The target is a bacterial CsbD family protein: MIKRTLTAIALSTALVSGVVYADGVWDQIEGNWTQFKGQVQDTWGELTDDEMDQIEGKRDQLVGIIQEKYGLAKEAAEQQVDEWAEKIGS

The starting binder is a nanobody, numbered sequentially along its chain: QVQLQESGGGLVQAGGSLRLSCAVSGSFGSILVMDWYRQAPGKQRELVASLLNKGLTTYADSVKGRFTITRDNAKNTVYLQMNSLKPEDTAVYYCHAIVKDRYDSSTKNQYWGQGTQVTVSS

The predicted pose of the binder on its target:
């Protein structure tokens, strides 16, 4: 049991590659989309269940639907999506 | 008809603080997003901070930890608290809002303020 706590050091070594974690966050979101749908709708209340199915956990799909439903510029929608994803990965 | 009125800009020394305000008035349903943009001379307008109606805040990387966006829903007013100001923060700051139409909730309208100048001297 104590050695498993020490192996958490290897986990902190993975944190040194923050860019890799950012890519891994979207792989995690895509692979677990059913779990993340509710959090997405809680954040962007204008999105419908059908739109959640279209997104399929893909970053660019979420950005595009947010742009359409909110009338946001791409940069603004990307910033929202990236900030939301960063908070999930923390 | 919606109007956005900015205030609070001015000249400040590097390291100083300013608070911008943007009051939304007129006829609208609900406010979905309130943003601050800025435009420095010779550069494109850039998004600085955003506040979604459900509470998500976002910030450009260049201002994270220094700027804070907040709102007072009773006054339909958004604020940008700007701390630890740098000369590169010098720009015209624009308030922007996306609101639902008062009578047709499927229609969204965008409005811009006239801008307020922020100048940070070294």
């Amino acid at each position: 049991m104590i050695k498993r706590t020490l192996t958490a050091i290897a986990l902190s070594t993975a944190l040194v590659s923050g860019v890799v974690y950012a890519d891994g966050v979207w792989d995690q979101i895509e692979g677990n989309w059913t779990q993340f749908k509710g959090q997405v709708q809680d954040t962007w209340g204008e999105l419908t269940d059908d739109e959640m199915d279209q997104i399929e956990g893909k970053r660019d799909q979420l950005v595009g639907i947010i742009q359409e439903k909110y009338g946001l510029a791409k940069e603004a929608a990307e910033q929202q999506v990236d900030e939301w994803a960063e908070k999930i990965g923390s | 008809q919606v109007q956005l009125q900015e205030s609070g800009g001015g000249l400040v020394q590097a390291g100083g603080s300013l608070r911008l305000s943007c009051a939304v008035s007129g006829s609208f349903g609900s406010i979905l997003v309130m943003d601050w943009y800025r435009q420095a001379p010779g550069k494109q307008r850039e998004l600085v901070a955003s506040l979604l109606n459900k509470g998500l805040t976002t910030y450009a990387d260049s201002v994270k930890g220094r700027f804070t966006i907040t709102r007072d829903n009773a006054k339909n007013t958004v604020y940008l608290q700007m701390n630890s100001l740098k000369p590169e923060d010098t720009a015209v700051y624009y308030c922007h809002a996306i609101v639902k139409d008062r009578y047709d909730s499927s229609t969204k309208n965008q409005y811009w303020g006239q801008g307020t100048q922020v100048t940070v001297s070294s």

None of these binders has been made or tested, and every structure and binding effect is a prediction.

The first variant combines Asp35Ser, Lys54His and Lys100Arg. In the starting binder, Asp35 has no lasting contact, Lys54 rests on target Thr43, and Lys100 forms a salt bridge with target Glu46. Bearing these swaps, the binder is predicted to bind less strongly, so the starting design remains the current lead. Ser35 stays clear, Arg100 keeps the bridge, and His54 moves to target Gly45. Binder Leu52, Leu56 and Thr58 lose some packing, which may outweigh gains elsewhere.

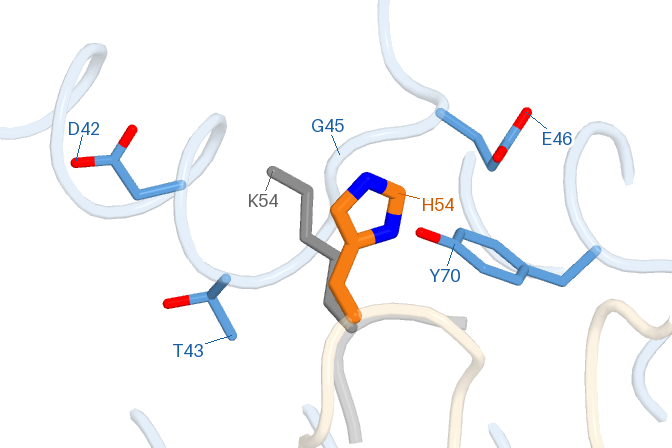
Lys54His near target Thr43 and Gly45, with the old side chain gray, the new one orange and target residues blue. Each close-up shows one of several predicted models, with close polar atoms joined by dashes; a bond that most other predictions lack is treated as absent in the text.

Asp35Thr, Leu56Ser and Ile98Gly come next. Leu56 lies against target Thr43, Gln80 and Lys87, and Ile98 against target Tyr70 and Leu72. Following these swaps, predicted binding is reduced. Thr35, Ser56 and Gly98 only graze the target, so lost hydrophobic packing is the likely cost.

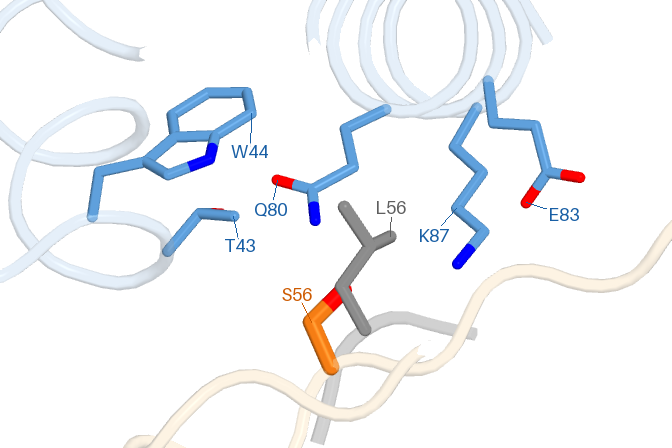
Leu56Ser beside target Thr43, Gln80 and Lys87.

Leu56Tyr replaces the same leucine, while Ser105Pro changes a residue with no stable contact. This binder is computed to bind more strongly than the current lead and takes its place. Tyr56 fits against target Thr43, Gln80 and Trp84 and hydrogen-bonds to the backbone of the latter two. Binder Asn53 also gains a hydrogen bond to target Glu46. Pro105 stays off the target, so the likelier contributor is tyrosine, with its broad ring and polar tip.

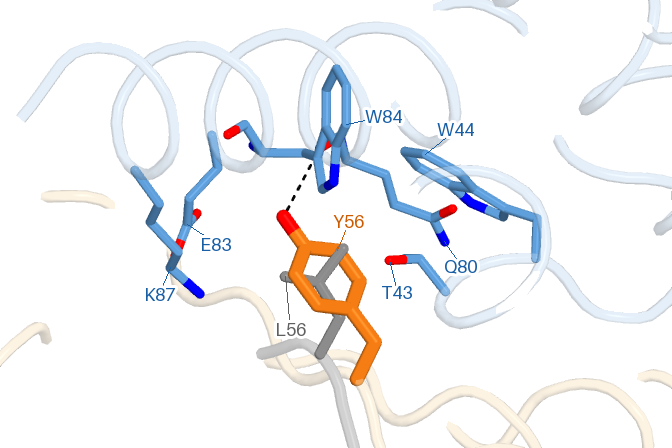
Leu56Tyr among target Thr43, Gln80 and Trp84.

Ser50Lys, Leu52Glu and Tyr59Glu all alter CDR2. Ser50 brushes target Gln80, Leu52 sits on target Trp44, Tyr70 and Gln80, and the Tyr59 backbone hydrogen-bonds to target Gln79. On this prediction, the swaps would make binding much weaker. No reliable binding arrangement emerges, perhaps partly because a charge at 52 is costly to bury beside aromatic rings.

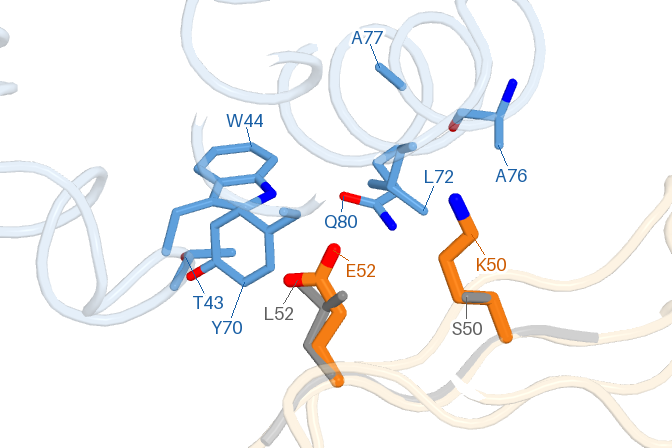
Leu52Glu and Ser50Lys overlaid on the earlier pose, near target Trp44, Tyr70 and Gln80.

Lys54Asn and Lys108Asn replace one lysine lying on target Asp42 and Gly45 and another lying on target Lys69. The expectation is that they greatly weaken binding. Both asparagines hydrogen-bond to the target backbone, but binder Leu32 leaves target Tyr70 and binder Asn53 loses its bond to target Glu46. Those losses may matter, though the contacts do not explain so large a drop.

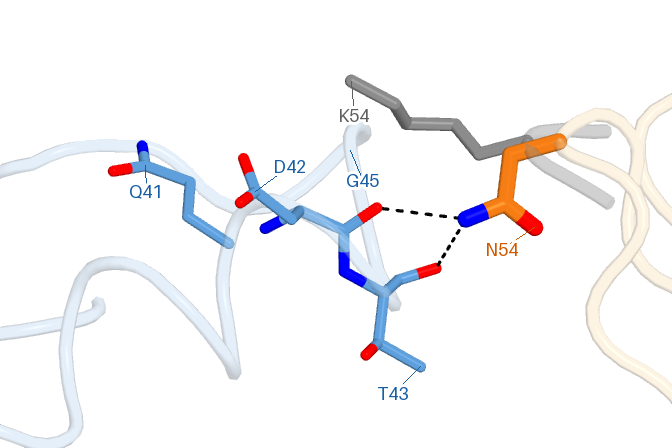
Lys54Asn beside target Asp42, Thr43 and Gly45.

Leu52Met, Lys54Arg and Tyr56Pro change the residues facing target Trp44, Asp42 and Trp84, respectively. In this variant, predicted recognition of the target is far poorer than in the current lead. Met52 reaches target Leu72 but leaves Trp44, and Arg54 hydrogen-bonds to target Gly45 and Tyr70. Pro56 touches only target Thr43 and Trp44, and giving up the tyrosine's hold on target Gln80 and Trp84 is a plausible cause.

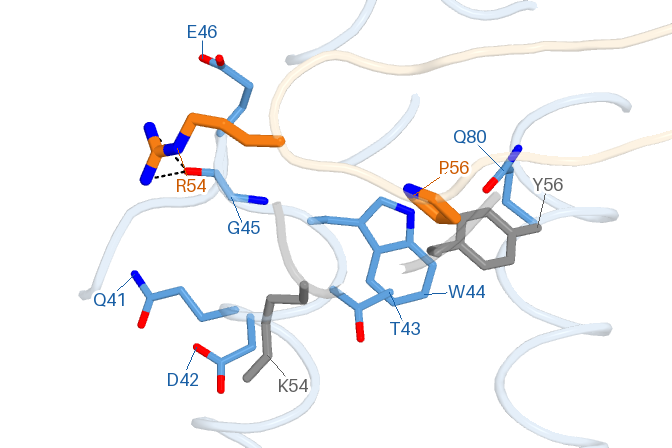
Tyr56Pro and Lys54Arg near target Thr43, Trp44 and Gly45.

Lys54Thr, Thr58Val and Gln110Tyr follow. Lys54 touches target Asp42 and Gly45, Thr58 touches target Gln80 and Glu83, and Gln110 hydrogen-bonds to the backbone of target Gly71. Bearing these swaps, the binder is predicted to bind more strongly and becomes the current lead. Thr54 nestles against target Thr43 and bonds to its backbone, Val58 lies on target Gln79 and Gln80, and Tyr110 adds packing to the bond with target Gly71. A closer fit probably helps, but no swap can be credited alone.

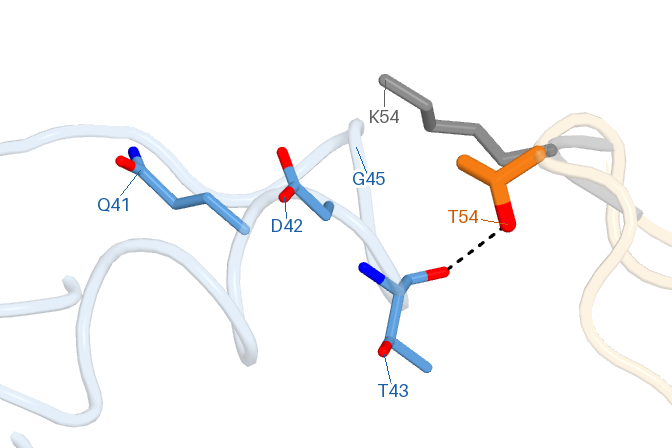
Lys54Thr beside target Asp42, Thr43 and Gly45.

The next variant carries Leu52Phe, Tyr56Leu and Tyr59Leu. Leu52 contacts target Trp44 and Gln80, Tyr56 bonds to target Gln80 and Trp84, and Tyr59 skims target Gln79 and Glu83. Following the swaps, modelled binding is sharply reduced. The complex is too uncertain to assign contacts, though crowding at 52 and the missing hydroxyl at 56 are possible causes.

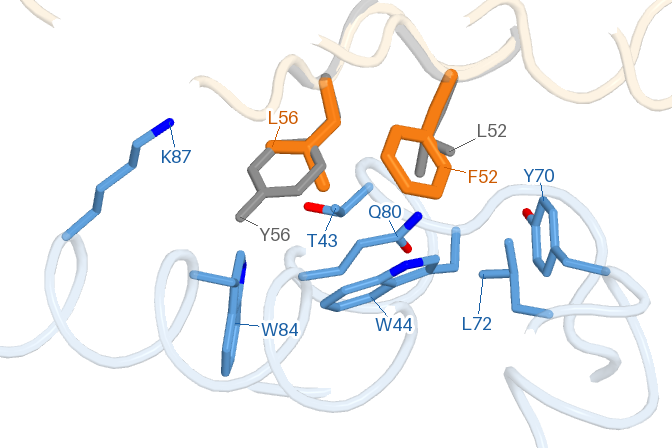
Tyr56Leu and Leu52Phe overlaid on the earlier pose, near target Trp44, Gln80 and Trp84.

Val58Asn and Lys108Ala replace a valine on target Gln79 and Gln80 and a lysine now on target Tyr70. This binder is computed to bind far more weakly than the current lead. It has no dependable placement, possibly because both swaps take nonpolar surface out of the interface.

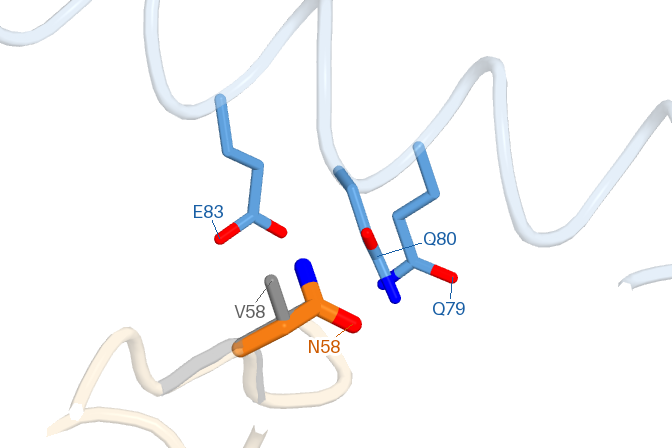
Val58Asn overlaid on the earlier pose, near target Gln79, Gln80 and Glu83.

Gly29Ser, Leu52Val and Thr107Ile come together. Of the old residues, only Leu52 consistently meets the target, at Trp44 and Gln80. On this prediction, the swaps would make binding stronger, and all three enter the current lead. Val52 settles on target Tyr70, as does binder Val33, while Ser29 and Ile107 make no lasting contact. The compact valine may let the loops seat better, although indirect effects of the other swaps remain possible.

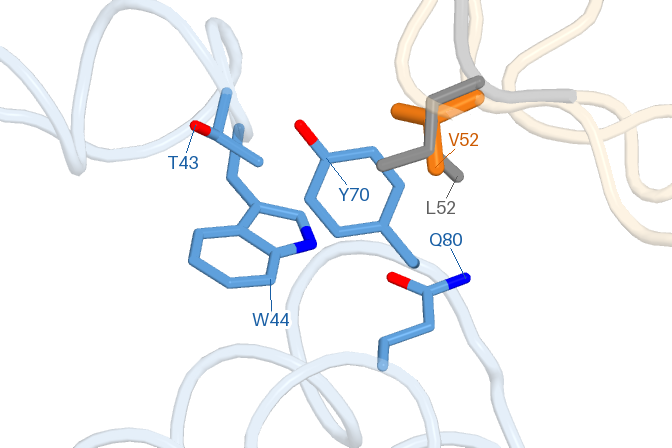
Leu52Val among target Trp44, Tyr70 and Gln80.

Leu32Trp, Tyr56Lys and Thr57Val are next. Leu32 covers target Glu46 and Tyr70, Tyr56 sits among target Thr43, Trp44, Gln80 and Trp84, and the Thr57 backbone bonds to target Lys87. These swaps are expected to weaken binding severely. The new contacts cannot be read with confidence, but lysine may suit the tryptophan-lined site poorly, and Trp32 may be too bulky.

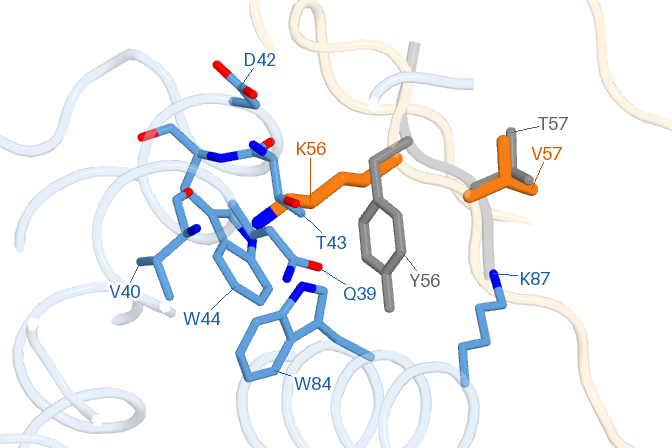
Tyr56Lys and Thr57Val overlaid on the earlier pose, near target Trp44, Trp84 and Lys87.

Tyr56Leu and Tyr110Thr replace tyrosines that bond to the target backbone, the first at Gln80 and Trp84 and the second at Gly71. In this variant, predicted recognition is poorer than in the current lead. Leu56 still occupies its site but makes no hydrogen bonds there, and Thr110 hardly reaches target Gly71. The tyrosines' polar bonds and reach probably matter, though their shares cannot be separated.

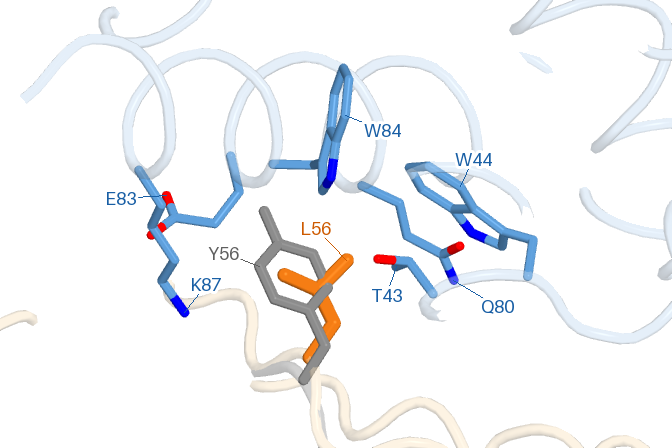
Tyr56Leu near target Trp44, Gln80 and Trp84, with the old binder overlaid on the new pose.

Thr54Ile, Tyr56Arg and Tyr59Asn change residues that hydrogen-bond to the target: Thr54 to Thr43, Tyr56 to Gln80 and Trp84, and the Tyr59 backbone to Gln79. Bearing these swaps, the binder is predicted to bind much less strongly. Its position is unresolved, but isoleucine lacks the threonine's hydroxyl, and arginine may be hard to bury at 56.

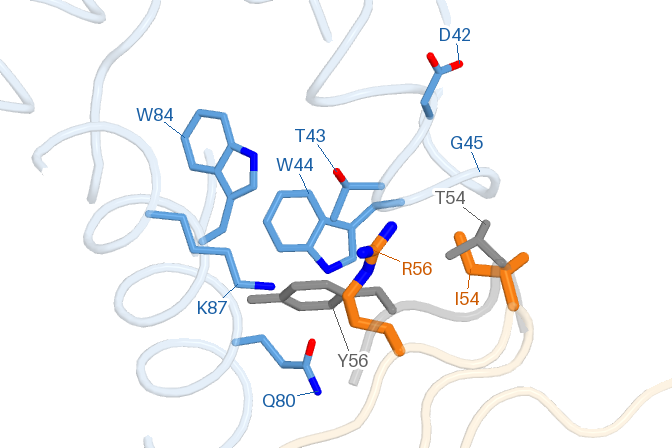
Tyr56Arg and Thr54Ile near target Thr43, Trp44 and Trp84.

Leu32Ala, Thr54Val and Ile98Pro span all three CDRs. On the target, Leu32 touches Glu46 and Tyr70, Thr54 touches Thr43, and Ile98 touches Leu72. Following the swaps, computed binding is greatly reduced, with no convincing complex. Less packing at 32, a missing hydroxyl at 54 and a constrained backbone at 98 could each contribute.

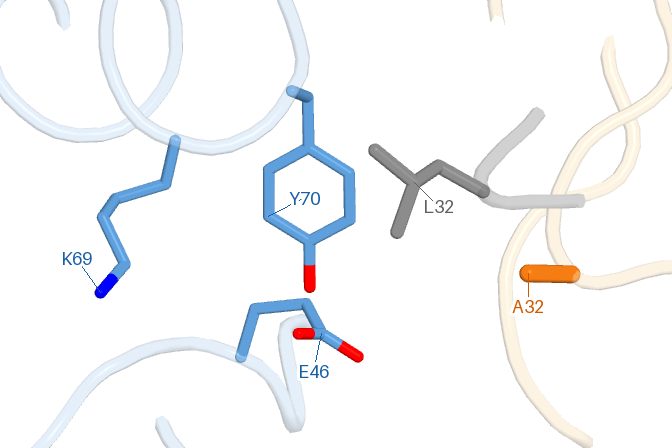
Leu32Ala overlaid on the earlier pose, near target Glu46 and Tyr70.

Val58Pro and Tyr110Arg replace the valine now on target Gln80 and Glu83 and the tyrosine on target Gly71. This binder is predicted to bind more weakly than the current lead. Pro58 keeps the same neighbors, but the backbone hydrogen bonds of binder Thr57 and Tyr59 disappear, suggesting that proline disturbs the strand. Arg110 bonds to target Gly71 without the ring's packing.

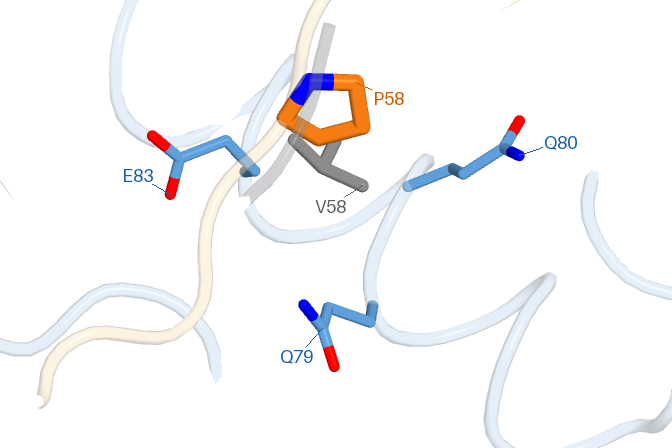
Val58Pro beside target Gln79, Gln80 and Glu83.

Thr54Asp and Val58Ala alter the threonine on target Thr43 and the same valine. On this prediction, they would make binding far weaker. No trustworthy arrangement results. Aspartate may be repelled by nearby target Asp42 and Glu46, and alanine offers the target helix less surface.

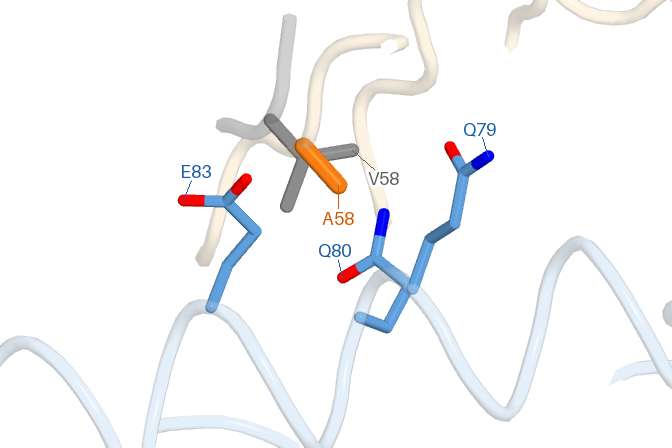
Val58Ala beside target Gln79, Gln80 and Glu83.

Asn53Trp and Ile98Val replace an asparagine bonded to target Glu46 and an isoleucine against target Leu72. The expectation is that they greatly weaken binding. The model leaves the new contacts uncertain. Trading a small hydrogen-bond donor for a large ring seems the likelier cause, but the shorter side chain at 98 may also count.

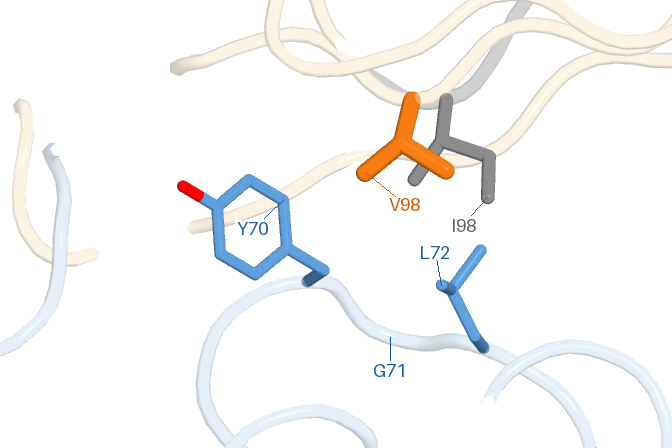
Ile98Val near target Tyr70, Gly71 and Leu72.

Val33Gly and Tyr110Arg change residues resting on target Tyr70 and Gly71, respectively. In this variant, predicted recognition is far poorer than in the current lead. Gly33 loses contact, Arg110 only grazes target Gly71, and binder Lys108 leaves target Tyr70. Tyr110Arg costs less when paired with Val58Pro, which suggests that glycine adds a penalty through lost packing or a looser loop.

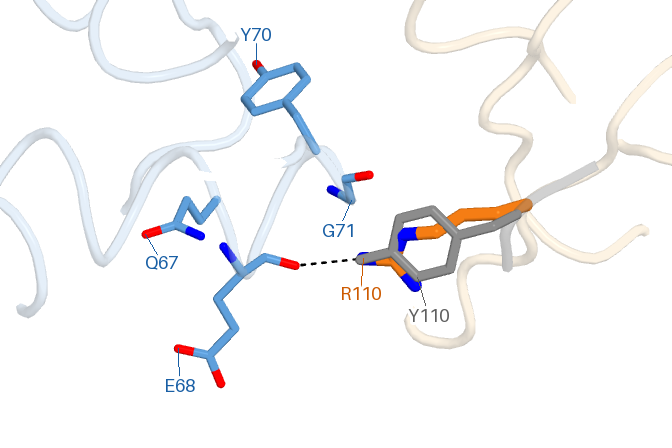
Tyr110Arg near target Tyr70 and Gly71, with the old binder overlaid on the new pose.

The best design overall carries Gly29Ser, Leu52Val, Lys54Thr, Leu56Tyr, Thr58Val, Ser105Pro, Thr107Ile and Gln110Tyr. It is predicted to bind far more strongly than the starting binder, through a confidently modelled interface.

Its sequence is: QVQLQESGGGLVQAGGSLRLSCAVSGSFSSILVMDWYRQAPGKQRELVASLVNTGYTVYADSVKGRFTITRDNAKNTVYLQMNSLKPEDTAVYYCHAIVKDRYDPSIKNYYWGQGTQVTVSS

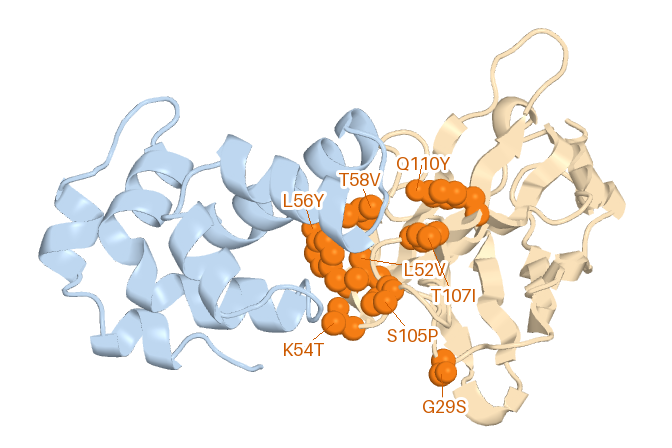
The final complex, with the target pale blue, the binder pale orange and side chains that differ from the start as orange spheres.

Every variant combines swaps, so the preferences at single positions are inferences. The predictions favor an interface built around CDR2, with tyrosine at binder position 56 lying among target Thr43, Trp44, Gln80 and Trp84 and bonding to the helix backbone. Around it they favor compact, uncharged side chains: Val52 on target Tyr70, Asn53 bonded to target Glu46, Thr54 on target Thr43, and Val58 on target Gln80 and Glu83.

Beyond CDR2, they favor hydrophobic cover for target Tyr70 and Leu72 from binder Leu32, Val33 and Ile98, with Tyr110 against target Gly71. Binder Lys64 and Lys100 retain salt bridges to target Glu83 and Glu46, although no variant removes either charge. The predictions argue against combinations that put charge at binder positions 52 or 56, an acid at 54, bulky rings at 32, 52 or 53, or proline at 56, 58 or 98, and against trimming the packing residues to alanine or glycine.